Biochemist: What surface does the binder cover? The target is a thioredoxin domain-containing protein from a Marinimicrobia bacterium, and the binder is a 72-residue minibinder.

Target sequence: MFSLRKEFSTVFFVASILSAQFGELPPIKFDLTNGERIKFEDLSKKELVLIDYWALWCAPCLNKMSHLDRFQKEFASKGLKIISVNIDSERSISKVKSYIRSKGYSMLIAFDSSKENFRLVNGISIPYTILVNTEGKILYRHSGYVPGDEDILRKKIEIALNIPSGNS

Starting binder: SRVARRAVRALERAGDDFAAAYRLFLRYWQRRDRYSRSDLIAIIQKAYMLAREHGNDDAEELLRSVLRYVLQ

Here is the predicted structure of the unmutated complex.
Amino acid sequence: MFSLRKEFSTVFFVASILSAQFGELPPIKFDLTNGERIKFEDLSKKELVLIDYWALWCAPCLNKMSHLDRFQKEFASKGLKIISVNIDSERSISKVKSYIRSKGYSMLIAFDSSKENFRLVNGISIPYTILVNTEGKILYRHSGYVPGDEDILRKKIEIALNIPSGNS
Amino acid sequence: SRVARRAVRALERAGDDFAAAYRLFLRYWQRRDRYSRSDLIAIIQKAYMLAREHGNDDAEELLRSVLRYVLQ
């Protein structure tokens, strides 16, 4: 009986890790630009969450963020919350703050200077986008950006929010 | 290989502007399943060296992590 409990616990632990890798996010936290720290699950229990990973040196990241700003404005009342997570090192934080201040983006901005958050979500390259529903399930995961990818992302958001395409 | 050399030369030609070089690297990275492992390593190494040459320490750190990911 005791060996079965050990094997069950081991399977549970491995299944949790694999589930985070392929279907659900681990419990991550966001350090917001205003100094507040929030849990991912507190956002995702209420709304569809889009997580975006970016850096100042990453021109395609910056191009994508203008579309994310538009999506946050368009879909906020329909249950979308966007959080853009900066992965620049601590030496760049003041530059990042200045950039964000100059842009006035409508989505939440967080810092992940250690890249601990990025590693927990299996981040490899940026831009990196994760769409997660209110049940904590990953609906879409994408690395990179070329012009036009925002249309694919919009469709994923609309489907997840149950907005019929072609009725607009 | 010839595919890797072409990609590395394309990155080299974009190398005066690291933003352009990284955008080009991402096109290769997005299609990485088309390259042998050794070809992909050569492409990542070139992008990494460009980041270093530009003094872009944050990009260098990320590209080193990308290289480590492919090597494991």

Structural biologist: Its second and fourth helices lie across a largely hydrophobic patch formed by target W57, P60, F118 and I124. Around it are polar target residues, including S89, R91, K115 and S125. All the structures and binding outcomes here are computed, not measured.

Biochemist: Taking the starting binder as the working design, does A59M make it a weaker binder?

Structural biologist: Yes, it is predicted to be much weaker. Binder A59, in helix 4, rests against target W57, and with methionine no reliable bound arrangement emerges. There may be room for little more than a methyl group.

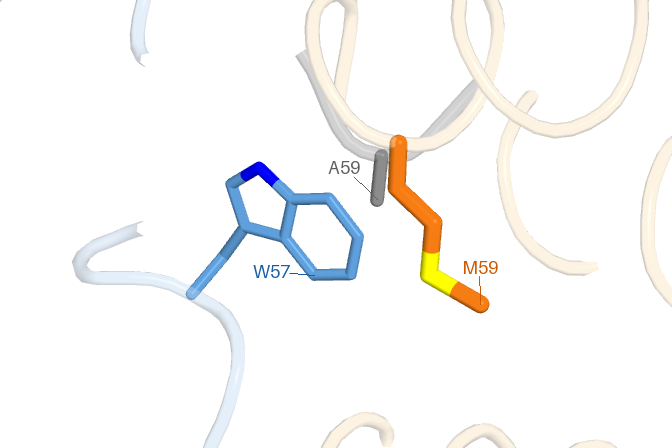
A59M beside target W57, with the old side chain gray, the new one orange and target residues blue. These views use one predicted model apiece and draw its polar contacts as dashes; a bond that most other predictions lack is treated as absent in the text.

Biochemist: What is the expected outcome of D58F?

Structural biologist: Likely severely impaired. Binder D58, in helix 4, hydrogen-bonds to target S89 and S92 and forms a salt bridge with target R91, despite lying near the like-charged target D88. Phenylalanine can supply none of those bonds, which probably explains why the mutant has no convincing pose.

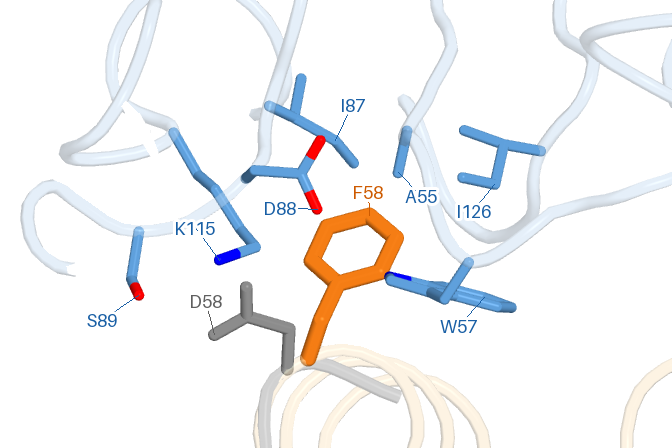
D58F laid onto the earlier design's pose, near target W57, D88 and S89.

Biochemist: Does F18P improve binding?

Structural biologist: No, predicted binding is far worse, and the docking becomes uncertain. Binder F18, in helix 2, lies against target W57. Proline removes the aromatic ring and lacks a backbone hydrogen-bond donor, so lost packing, a distorted helix or both could be responsible.

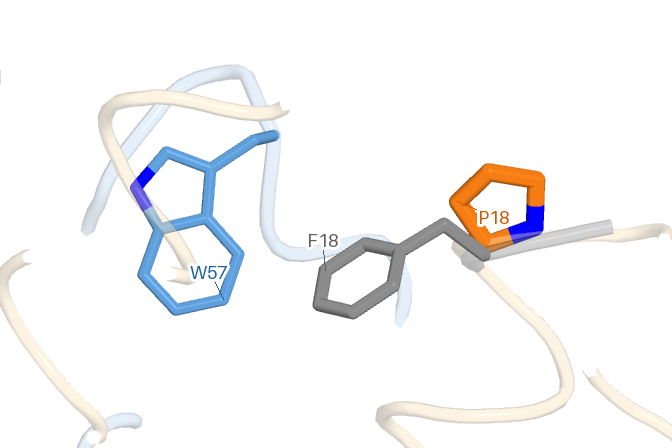
F18P laid onto the earlier design's pose, near target W57.

Biochemist: What happens to binding with W29V?

Structural biologist: It drops sharply in the prediction. Binder W29, in helix 2, covers target I124 and S125 and hydrogen-bonds to that serine. Valine presumably cannot replace either the broad ring or its polar group, and no dependable complex is found.

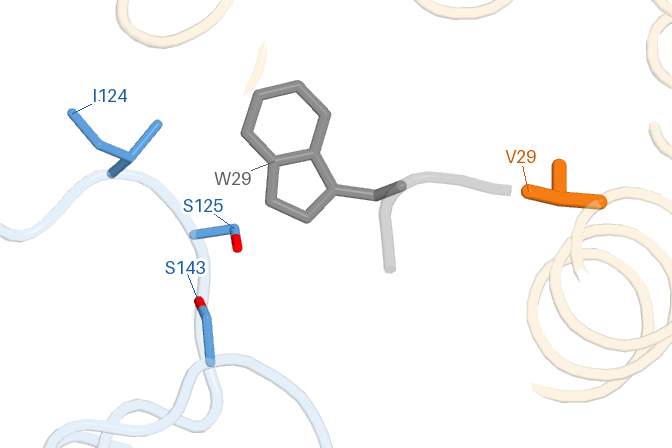
W29V laid onto the earlier design's pose, near target I124, S125 and S143.

Biochemist: Does the D57T mutant bind more tightly or more loosely?

Structural biologist: Neither; it is expected to bind about as well. Binder D57, in helix 4, has a salt bridge to target R91. Threonine simply leans against that arginine, while binder R23 picks up contact with target P60. The salt bridge seems dispensable, but with no gain the working design keeps D57.

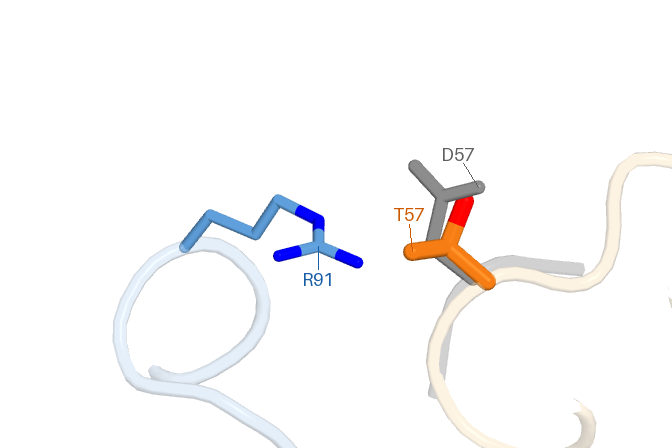
D57T beside target R91.

Biochemist: Is V66L deleterious?

Structural biologist: Yes, strongly so by prediction. Binder V66, in helix 4, nestles against target I124. Leucine is also hydrophobic, but longer and differently branched, and the mutant cannot be placed with confidence. I infer that shape matters here.

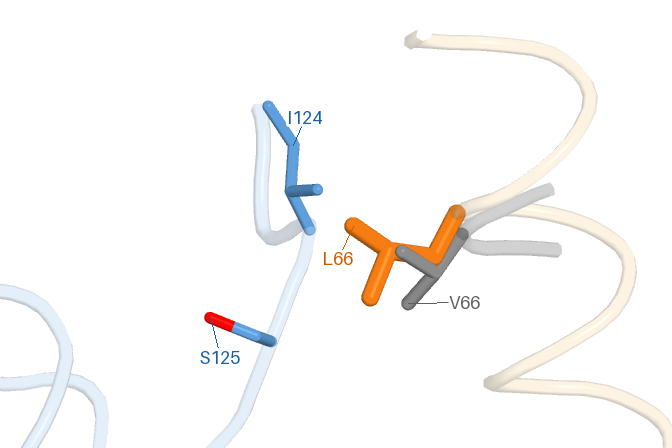
V66L near target I124 and S125.

Biochemist: Does R64L weaken the binder?

Structural biologist: No, it is modelled as roughly equivalent. Neither arginine nor leucine at this helix 4 position keeps steady contact with the target, which may be why losing the charge matters little. R64 stays.

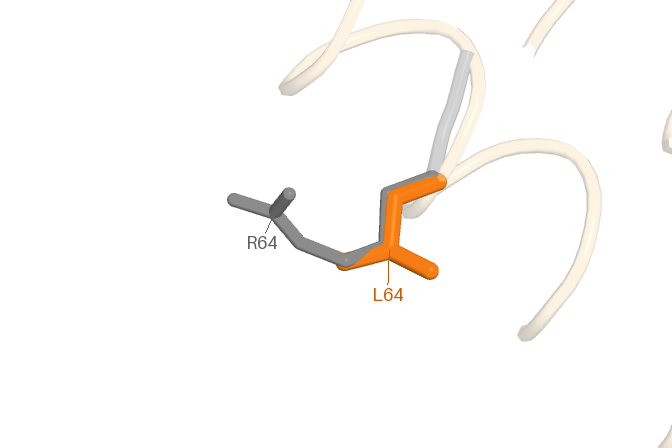
R64L, with no target residue close enough to draw.

Biochemist: How should A59I compare with the working design?

Structural biologist: It is likely much impaired. The alanine's contact with target W57 gives way to an unresolved pose. Isoleucine is bulky right next to the backbone and, like methionine, probably crowds the tryptophan.

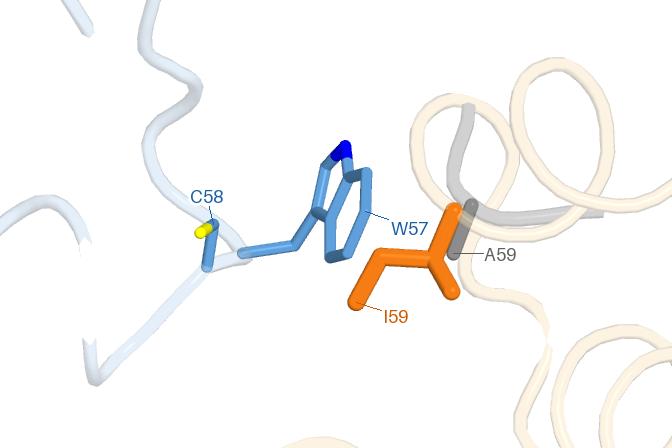
A59I laid onto the earlier design's pose, near target W57 and C58.

Biochemist: Does V66A bind any better?

Structural biologist: No, it is computed to bind far worse, with no trustworthy pose. Alanine may fall short of target I124, which valine reaches. Together with the leucine mutant, this suggests a narrow size preference.

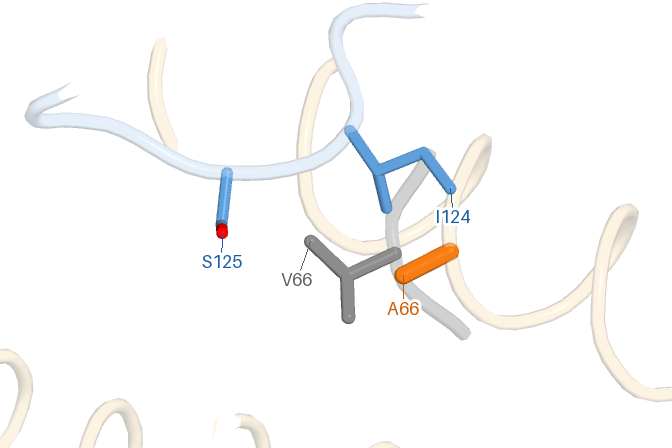
V66A near target I124 and S125.

Biochemist: Suppose we introduce A59E. What happens?

Structural biologist: Predicted binding decreases greatly, and the binder has no settled position. Glutamate brings both bulk and charge to where alanine meets target W57. Burying a charge could be costly, but the uncharged replacements also fare badly, so size is the simpler explanation.

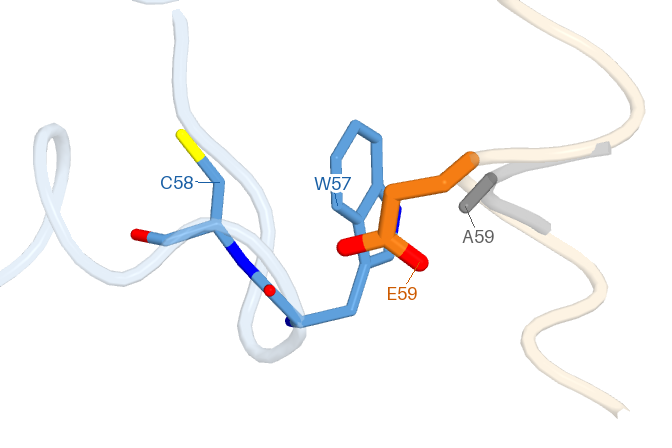
A59E laid onto the earlier design's pose, near target W57 and C58.

Biochemist: Is E61K tighter or looser?

Structural biologist: Much looser, according to the prediction. Binder E61, in helix 4, pairs with target K115 in a salt bridge. Lysine would turn that attraction into repulsion, a plausible reason why no reliable complex appears.

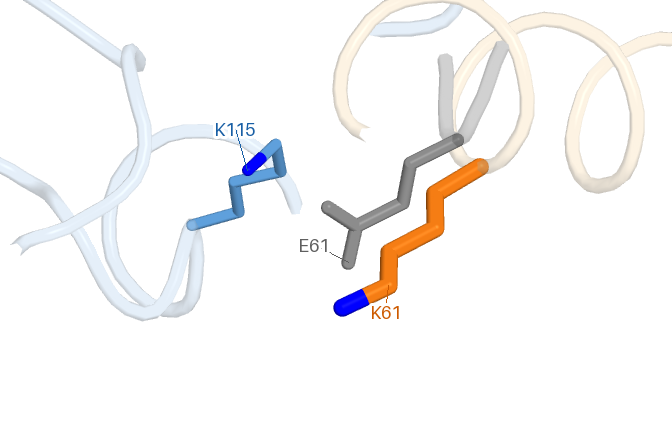
E61K near target K115.

Biochemist: Is F25Y harmful to binding?

Structural biologist: No, it is predicted to be highly advantageous. Binder F25, in helix 2, has no lasting target contact, whereas tyrosine hydrogen-bonds to target S125. Binder W29 switches its hydrogen bond from that serine to target S143. Binder R23 and L26 gain packing on target P60 and P127, respectively, though binder D58 loses its bond to target S92. The added hydroxyl appears to reach a polar partner while the ring stays in place. This mutant becomes the working design.

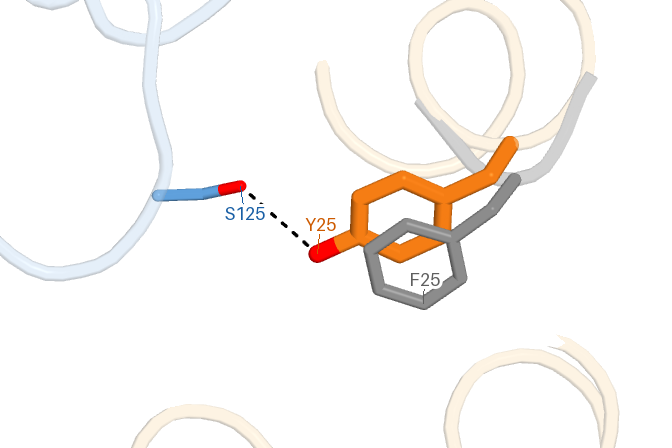
F25Y beside target S125.

Biochemist: On that background, does D57E make a weaker binder?

Structural biologist: Yes, a far weaker one in the model. Glutamate keeps the salt bridge to target R91 and adds packing against it, so the local contacts don't explain the loss. Farther away, binder Y25 loses its bond to target S125, and binder Q30 lets go of target Y145 and V146. Since the short threonine is tolerated in the starting binder, extra length may shift how the binder sits.

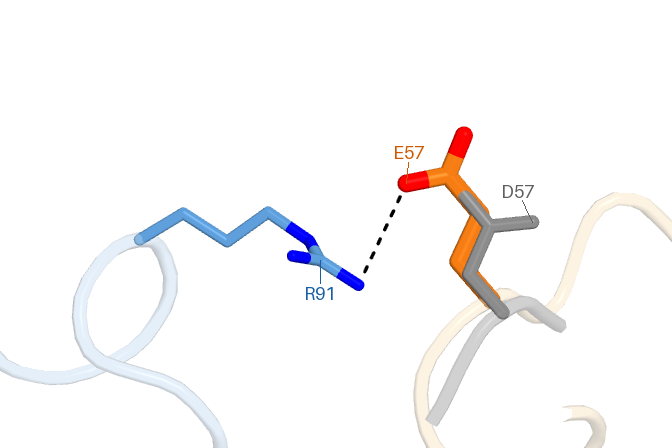
D57E beside target R91.

Biochemist: What is the expected result of A59V?

Structural biologist: Likely a large impairment, with no credible pose. Even valine seems too big for the space alanine occupies against target W57.

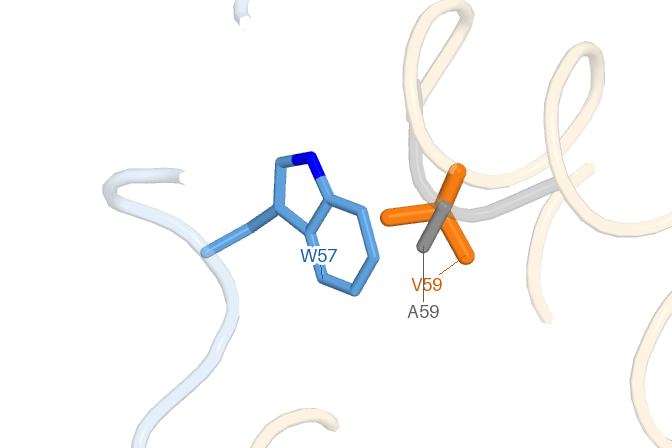
A59V near target W57.

Biochemist: Does D58N raise affinity?

Structural biologist: No, computed affinity falls steeply. In the working design, binder D58 bonds to the backbone and side chain of target S89 and pairs with target R91. Asparagine is similar in size and would ease any repulsion from target D88, yet its placement is uncertain. Like phenylalanine, it lacks the carboxylate, which seems to be what this site needs.

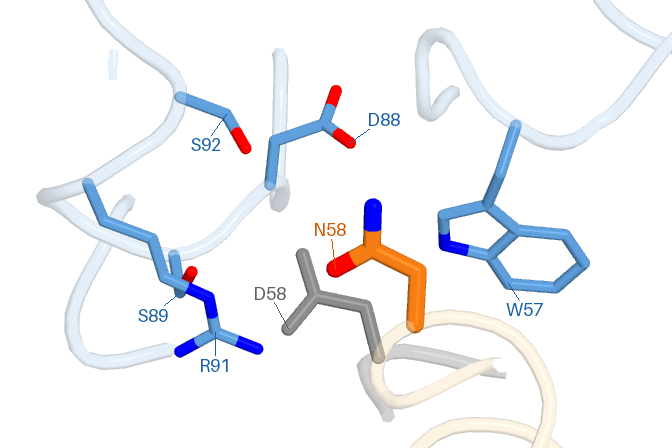
D58N laid onto the earlier design's pose, near target D88, S89, R91 and S92.

Biochemist: What does L26D do to binding?

Structural biologist: It increases it greatly in the prediction. Binder L26, in helix 2, lies against target P60 and P127. Aspartate still touches P60, trades P127 for target G144, and hydrogen-bonds to the backbone of target Y145. An exposed backbone amide is a good partner for a short carboxylate, which may account for the gain.

Elsewhere, binder D58 comes against target W57, while binder F18 leaves it. Binder R23 loses contact with target P60, and binder Q30 loses a bond to the backbone of target Y145. The working design now carries F25Y/L26D.

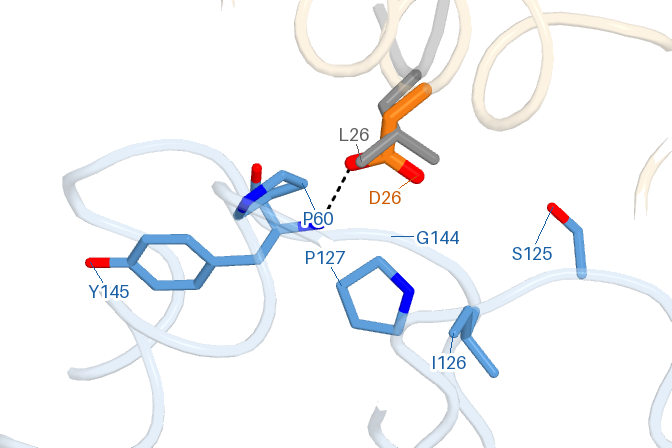
L26D among target P60, P127, G144 and Y145.

Biochemist: Does Y28L tighten or loosen binding?

Structural biologist: Neither; predicted binding is about the same. Although position 28 is in helix 2, neither side chain consistently reaches the target, so little change is unsurprising. The working design retains Y28.

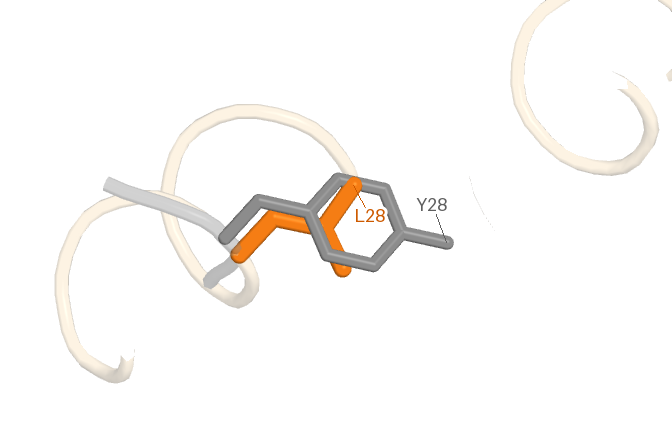
Y28L, with no target residue near enough to draw.

Biochemist: Is V66F deleterious?

Structural biologist: Yes, it is expected to be very damaging. Binder V66 now touches target I124 and S125, and phenylalanine keeps only I124. Binder W29, Q30 and L62 gain contacts with target S143, D149 and I87, respectively. However, binder Y25 loses its bond to target S125, and binder D58 comes away from target W57. The large ring may wedge the interface into a poorer fit, so valine stays.

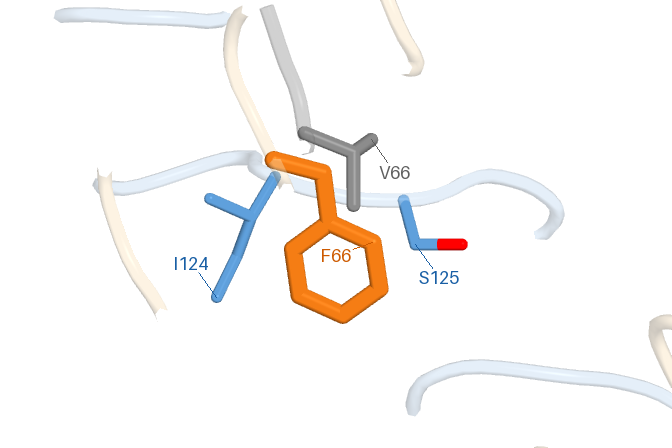
V66F near target I124 and S125.

Biochemist: Which design is best overall?

Structural biologist: The F25Y/L26D binder, which has a confidently modelled interface and is predicted to bind far better than the starting one.

Final binder: SRVARRAVRALERAGDDFAAAYRLYDRYWQRRDRYSRSDLIAIIQKAYMLAREHGNDDAEELLRSVLRYVLQ

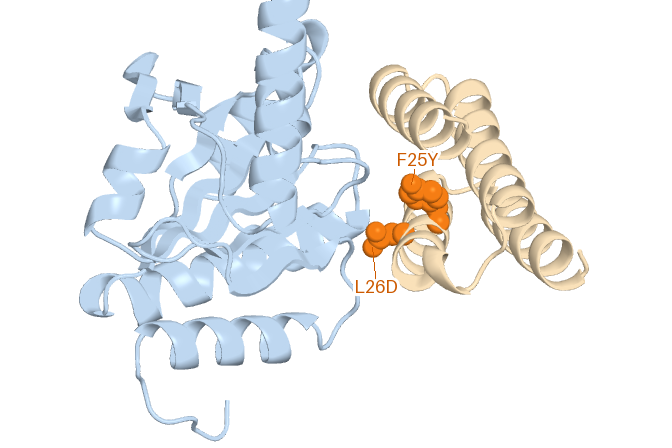
The whole final complex, with the target pale blue, the binder pale orange and the substituted side chains of F25Y/L26D as orange spheres.

Biochemist: So what does this target want from a binder?

Structural biologist: The predictions favor close hydrophobic fit combined with well-placed polar groups. On binder helix 2, they favor a tyrosine at 25 to reach target S125, an aspartate at 26 for the backbone of target Y145, and a tryptophan at 29 over target I124 and S125. On helix 4, they favor an aspartate at 58 by target S89, an alanine at 59 against target W57, a glutamate at 61 opposite target K115, and a valine at 66 against target I124. Binder Y22, N56, L62 and Y69 also line the interface, but no mutant tests them.

They disfavor enlarging binder A59, resizing V66, shrinking W29, removing the carboxylate of D58, reversing the charge of E61, lengthening D57 to glutamate, or putting proline at 18. Threonine at 57 and leucine at 28 or 64 are tolerated without benefit. Both predicted gains come from giving helix 2 a hydrogen-bonding group within reach of a target loop, while leaving the close-fitting side chains of helix 4 unchanged.